# Designing a nanobody against an FkbM methyltransferase domain protein

The target is a methyltransferase FkbM domain-containing protein from Alphaproteobacteria.

Target sequence: MQGRYEEIIALGGVPVVVDAGANIGAATIWFKQQYPKAAVVAVEPDPGNAEVLRMNVANLADIYVLEAAIGSENGFVSLISEGLGWAVQTERATSGIPIVTIDDAVGKVPNGVPFIAKIDIEGFERDLFSANTDWIDSMAAVIIEPHDWMLQGQYTSVPFQRAMGLRDFEMLHIGENIFYIR

Starting nanobody, numbered sequentially: QVQLVESGGGSVQAGGSLRLSCAASGTLLRLRPLGWFRQAPGKEREGVAALRVIGAGTYYADSVKGRFTVSLDNAKNTVYLQMNSLKPEDTALYYCAATRNWGGRYLDPSRYDYWGQGTQVTVSA

In silico complex, binder last:
């Protein structure tokens, strides 16, 4: 990862971290601390979370906050609240919160070049990894928090397991995250 | 202002070689995926070869694999298409293009945002 970060900068580009499902910005802040010359595109569909996210990152440079869902193609989602209240899911809809692609997110950054994708989107990884997955080939790392334990019987991890298995990454499981690194 | 300028086209007999050049303003060629495309009279524009510098990727249409090579000269900010063993069916207007998209399909012309004016390649039997 450090080698790709430095390569992008040396060629005059801006390394882009896509923080999909950014919530209130904890991972966004962490990435900015680790990679000060990177831009972070924080994508969060919940308006309440997005408001807090904007406040938490207000003093950081090169942070782009998108009130949207990340998905395989453009469209819309509606928010679904499960009974626990702390996990917000999304489903495709005919109107509502916009879906942006990974390409759309990277494209927000002038001279932006894909670097890292952090994916924590509460089961919508099923959609994101179902089609148009070639963006993975441009990433130095993909970091995924799976949700099968919470969404039993929905198999939301299966599409990303298939997509990542087609590529040459080393895999590390740390805490709740799977790190695909090369 | 993004500008792409192709050069190096011309006429050649079958079996010959040509090298096309694509020059761009700024850092476009180093930061964006770039493709070579061609269009023969009465046919649709088709992808020929593509290059991604960051993450190092090259892509070729099956019809040109082993005959064409795409490369970058960083010092001159220029991408080349070396065309060897040319055939009459390679006759076309050749375009250089760049994309803001990173999601693959680099031989698909619908994925490209910036286009040059084209340079003619004619291969006689």
């Amino acid at each position: 990862m450090q080698g790709r970060y430095e390569e992008i900068i040396a060629l005059g580009g801006v390394p882009v971290v896509v923080d999909a499902g950014a919530n209130i910005g904890a991972a966004t802040i962490w990435f900015k601390q680790q990679y000060p010359k990177a831009a972070v595109v924080a994508v969060e569909p919940d308006p309440g979370n997005a408001e807090v996210l904007r406040m938490n990152v207000a003093n950081l440079a090169d942070i782009y906050v998108l009130e949207a869902a990340i998905g395989s193609e453009n469209g819309f989602v509606s928010l679904i609240s499960e009974g626990l209240g702390w996990a917000v899911q999304t489903e495709r809809a005919t109107s509502g919160i916009p879906i942006v692609t990974i390409d759309d997110a990277v494209g927000k950054v002038p001279n932006g070049v894909p670097f890292i994708a952090k994916i924590d989107i509460e089961g919508f990884e099923r959609d994101l990894f179902s089609a148009n997955t070639d963006w993975i080939d441009s990433m130095a790392a993909v970091i995924i928090e799976p949700h099968d334990w919470m969404l039993q019987g929905q198999y939301t991890s299966v599409p990303f397991q298939r997509a990542m298995g087609l590529r040459d990454f080393e895999m590390l499981h740390i805490g709740e995250n799977i790190f695909y690194i090369r | 202002q993004v500008q792409l300028v192709e050069s190096g086209g011309g006429s050649v007999q079958a079996g010959g070689s040509l090298r096309l050049s694509c020059a761009a303003s700024g850092t476009l060629l180093r930061l964006r995926p770039l493709g070579w495309f061609r269009q023969a009279p009465g046919k649709e524009r088709e992808g020929v070869a593509a290059l991604r510098v960051i993450g190092a990727g090259t892509y070729y249409a099956d019809s040109v694999k082993g005959r064409f090579t795409v490369s970058l000269d960083n010092a001159k900010n220029t991408v080349y298409l070396q065309m060897n063993s040319l055939k009459p069916e390679d006759t076309a207007l050749y375009y250089c293009a760049a994309t803001r998209n990173w999601g693959g399909r680099y031989l698909d012309p619908s994925r490209y945002d910036y286009w040059g004016q084209g340079t003619q390649v004619t291969v006689s039997a």

All structures and binding effects here are computed predictions, not experimental findings.

## CDR1 and the target's L11 patch

Problem: Binder L31 rests against target L11, G12, G13 and N111. Would the L31->I mutant outcompete the starting design, the running best so far?

Solution: Plausibly not; they look evenly matched in prediction. I31 keeps only L11 and G13, and binder R32 loses its hydrogen bond to the target's G112 backbone. Similar hydrophobic bulk may suffice here. L31 stays.

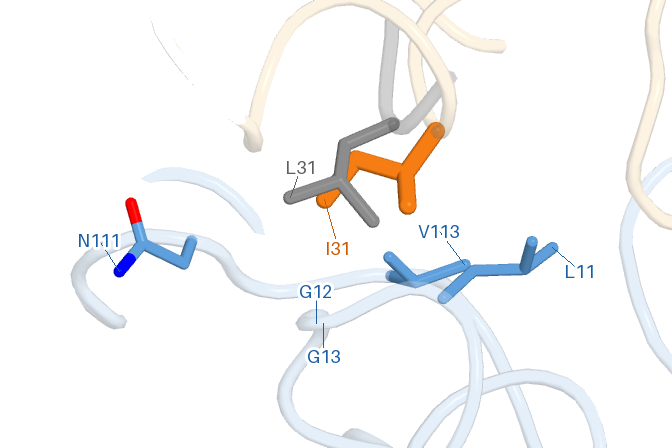
L31->I near target L11, G12, G13 and N111, with the old side chain gray, the new one orange and target residues blue. Dashes in these pictures mark polar contacts in a single prediction; the text follows the consensus of the predictions, so the two can differ.

## CDR3 and CDR2 around target D103 and S138

Problem: Binder W102 packs against target V113, P114 and S138, and its backbone hydrogen-bonds to D103 and S138. Statement: W102->G would impair recognition of the target. True?

Solution: True, predicted recognition is impaired. The mutant cannot be placed reliably, probably because glycine removes the ring covering a nonpolar patch. W102 is kept.

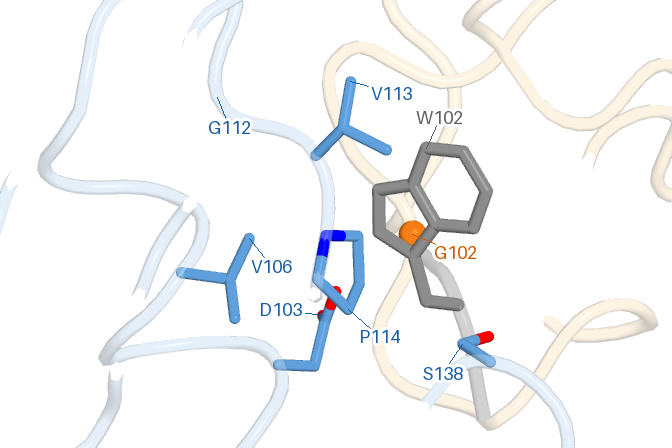
W102->G near target D103, V113, P114 and S138.

Problem: Binder G104 grazes target D134. Which direction does binding move with G104->D?

Solution: Downward, in prediction, and no dependable binding geometry emerges. The loop may lack room for a side chain or need glycine's flexibility. G104 remains.

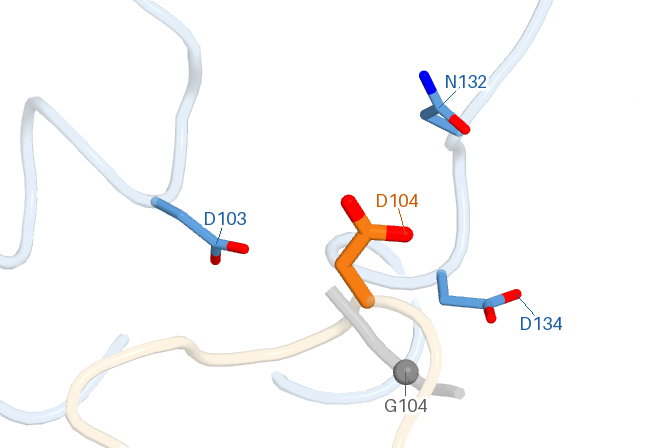
G104->D near target D103, N132 and D134.

Problem: Binder G55, in CDR2, just brushes target R4. True or false: the G55->R mutant binds less tightly than the running best.

Solution: True, it is predicted to bind far less tightly, and its placement is uncertain. A long, positive side chain may crowd the site or repel R4. The substitution is dropped.

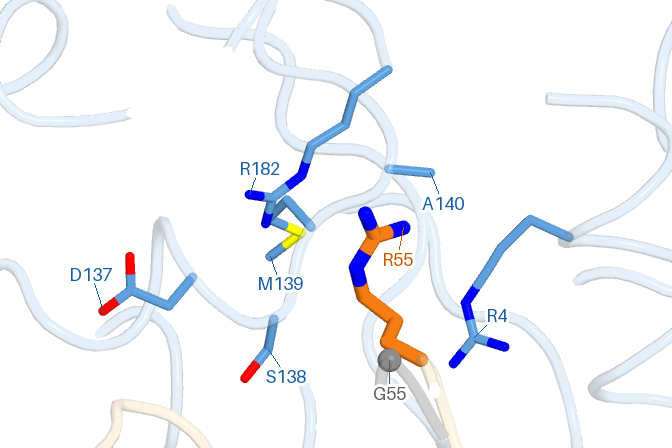
G55->R near target R4, D137 and S138.

Problem: Binder G103 hydrogen-bonds through its backbone to target D103. Rank G103->N against the running best: which binds more strongly?

Solution: The running best is predicted to bind more strongly. The mutant has no trustworthy modelled position; perhaps only a very small residue lets the backbone approach D103. The glycine stays.

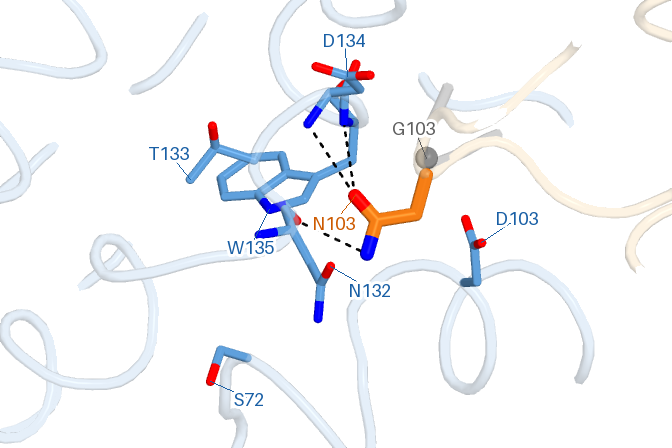
G103->N near target D103, N132, D134 and W135.

Problem: Binder Y106 makes only glancing contact with target S138. Would you expect Y106->V to help the binder engage the target?

Solution: No, it is expected to hinder engagement, leaving the complex poorly defined. So faint a contact hardly explains this, but the ring may support CDR3's shape. Y106 is retained.

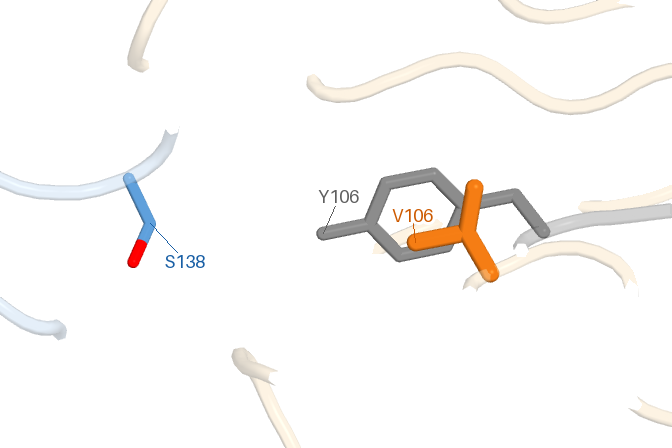
Y106->V near target S138.

Problem: Binder N101 lies just within reach of target D103. Would the N101->Y mutant outcompete the running best?

Solution: Yes, the prediction suggests it would. Y101 packs against D103, and the broad ring probably supplies surface that asparagine cannot. Binder R52 gains packing with target D137, while binder L31 loses target N111 and binder R32 loses its bond to target G112. This mutant becomes the running best.

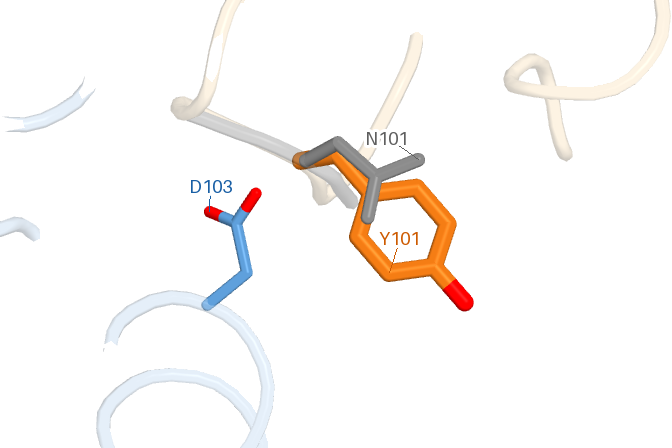
N101->Y near target D103.

## CDR1 and the aromatic at binder position 102

Problem: Binder L28 has no lasting contact with the target. Statement: L28->P would impair recognition. True?

Solution: Not true; predicted recognition stays steady. P28 makes no stable contact either, which may explain the tolerance. Binder R30 gains a hydrogen bond to the target's L11 backbone, and binder I54 loses target E7. The running best is unchanged.

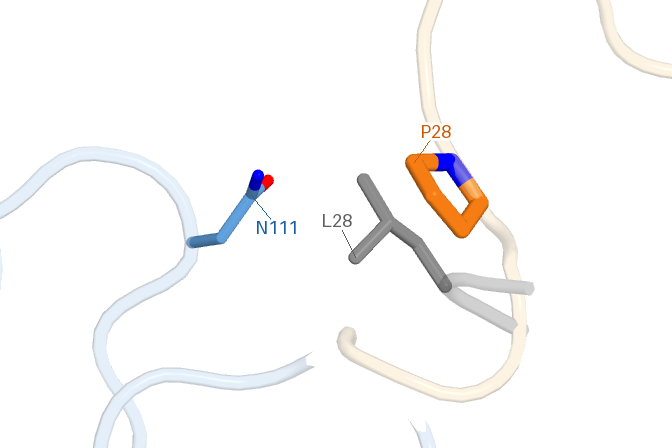
L28->P near target N111.

Problem: Binder W102 now packs against target V113, P114 and S138, with a backbone hydrogen bond to D103. Which direction does binding move with W102->Y?

Solution: Upward, as modelled. Y102 keeps P114, S138 and the bond, but leaves V113. Binder I54 trades target E7 and V113 for S138, and binder L31 loses target G13. The contacts do not explain the gain, though the glycine result suggests that a ring matters, and a smaller one may fit more comfortably. Y102 joins Y101 in the running best.

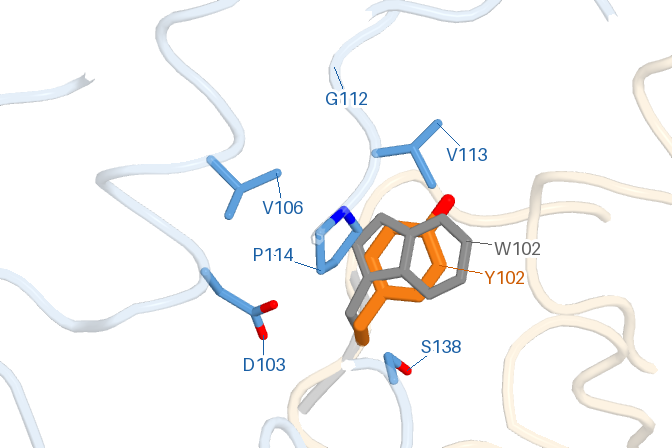
W102->Y near target D103, V113, P114 and S138.

Problem: Binder L34 has no consistent contact with the target. True or false: the L34->I mutant binds less tightly than the running best.

Solution: False; it is predicted to bind more tightly. I34 also stays off the target, so the effect is probably indirect, perhaps through loop positioning. Binder L31 regains target G13, binder I54 regains target E7 and V113, and both I54 and binder Y102 lose target S138. I34 is carried forward.

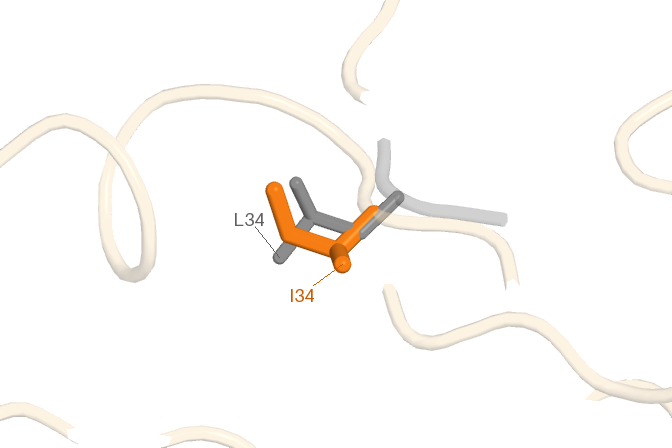
L34->I, with no target residue close enough to draw.

## Contacts near target D134, G13 and R4

Problem: Binder G104 still skims target D134. Rank G104->N against the running best: which binds more strongly?

Solution: The running best, by a wide predicted margin. The mutant finds no convincing binding arrangement. Asparagine is neutral, so charge repulsion alone is unlikely to explain this position's sensitivity. G104 is kept.

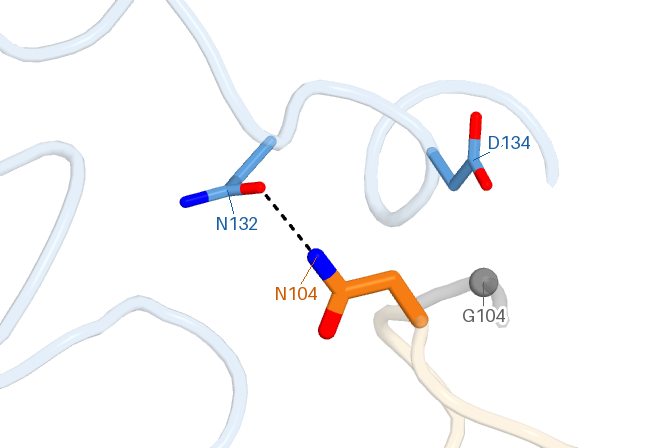
G104->N near target N132 and D134.

Problem: Binder L31 now lies against target G13 and V113. Would you expect L31->I to help engagement in this background?

Solution: No, it should hinder predicted engagement. I31 touches target L11, G13 and N111 but not V113. Binder I54 exchanges target E7 for I8 and L11, and binder T27 loses a hydrogen bond to the target's L11 backbone. That bond and the V113 contact may be why a previously neutral substitution now carries a cost. L31 remains.

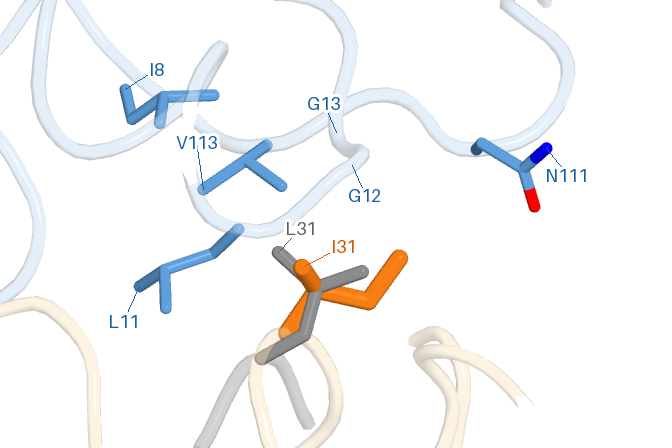
L31->I near target L11, G13, N111 and V113.

Problem: Binder Y106 remains at the fringe of target S138. Would the Y106->S mutant outcompete the running best?

Solution: No, it is predicted to lose heavily, and its contacts cannot be assigned reliably. Neither valine nor a small hydroxyl side chain replaces tyrosine, which again suggests a structural role for the ring. Y106 stays.

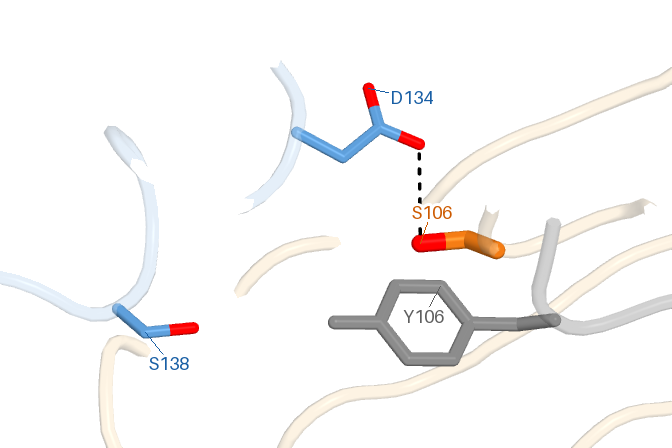
Y106->S near target D134 and S138.

Problem: Binder G55 lightly touches target R4 and D137. Statement: G55->A would impair recognition. True?

Solution: Not true; predicted recognition improves. A55 packs against target S138, so a methyl group seems to fit where arginine does not. Binder I54 swaps target E7 for L11, and binder R52 loses both its packing and its hydrogen bond with target D137. A55 enters the running best.

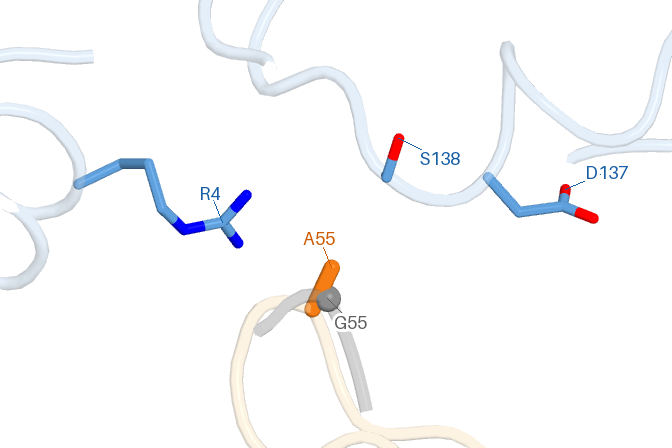
G55->A near target R4, D137 and S138.

Problem: Binder G104 continues to graze target D134. Which direction does binding move with G104->E?

Solution: Sharply downward in prediction, with no reliable placement on the target. As with aspartate and asparagine, added bulk or lost backbone freedom is the likely cause, perhaps worsened by a negative charge beside D134. The glycine stays.

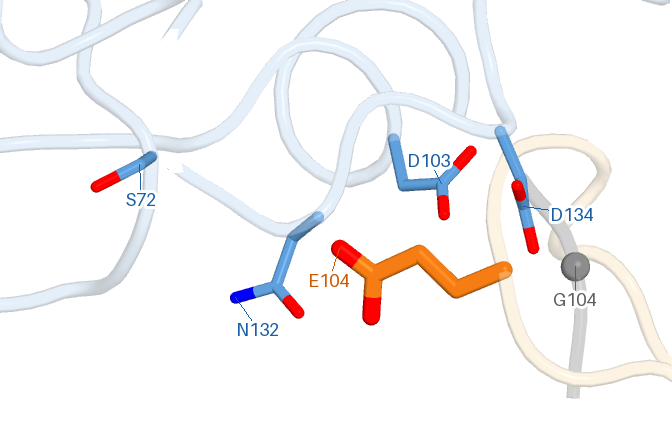
G104->E near target D103, N132 and D134.

## The interface as a whole

The best design carries L34->I/G55->A/N101->Y/W102->Y. Its predicted binding is far better than the starting design's, and its interface is modelled with confidence.

Final sequence: QVQLVESGGGSVQAGGSLRLSCAASGTLLRLRPIGWFRQAPGKEREGVAALRVIAAGTYYADSVKGRFTVSLDNAKNTVYLQMNSLKPEDTALYYCAATRYYGGRYLDPSRYDYWGQGTQVTVSA

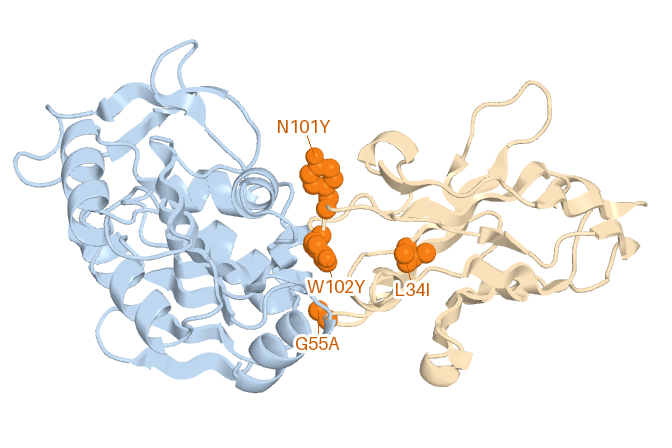
The final complex, with the target pale blue, the binder pale orange and side chains that differ from the start as orange spheres.

The predictions favor nonpolar cover for target L11, V113 and P114. Binder T27, R30, L31 and I54 gather on L11, while L31, I54 and Y102 share V113, and Y102 reaches P114. Leucine is the safer choice at binder 31, and tyrosine the preferred ring at 102.

Target D103 is the polar anchor, receiving a salt bridge from binder R111, a backbone hydrogen bond from binder G103 and packing from binder Y101. Binder T27 and R32 add hydrogen bonds to the target's L11 backbone and N111, respectively.

The predictions also favor a small alanine at binder 55, against target S138, and isoleucine at 34, away from the surface. They argue against arginine at binder 55, against replacing the glycines at 103 and 104, and against removing the rings at 102 and 106, even though Y106 scarcely meets the target.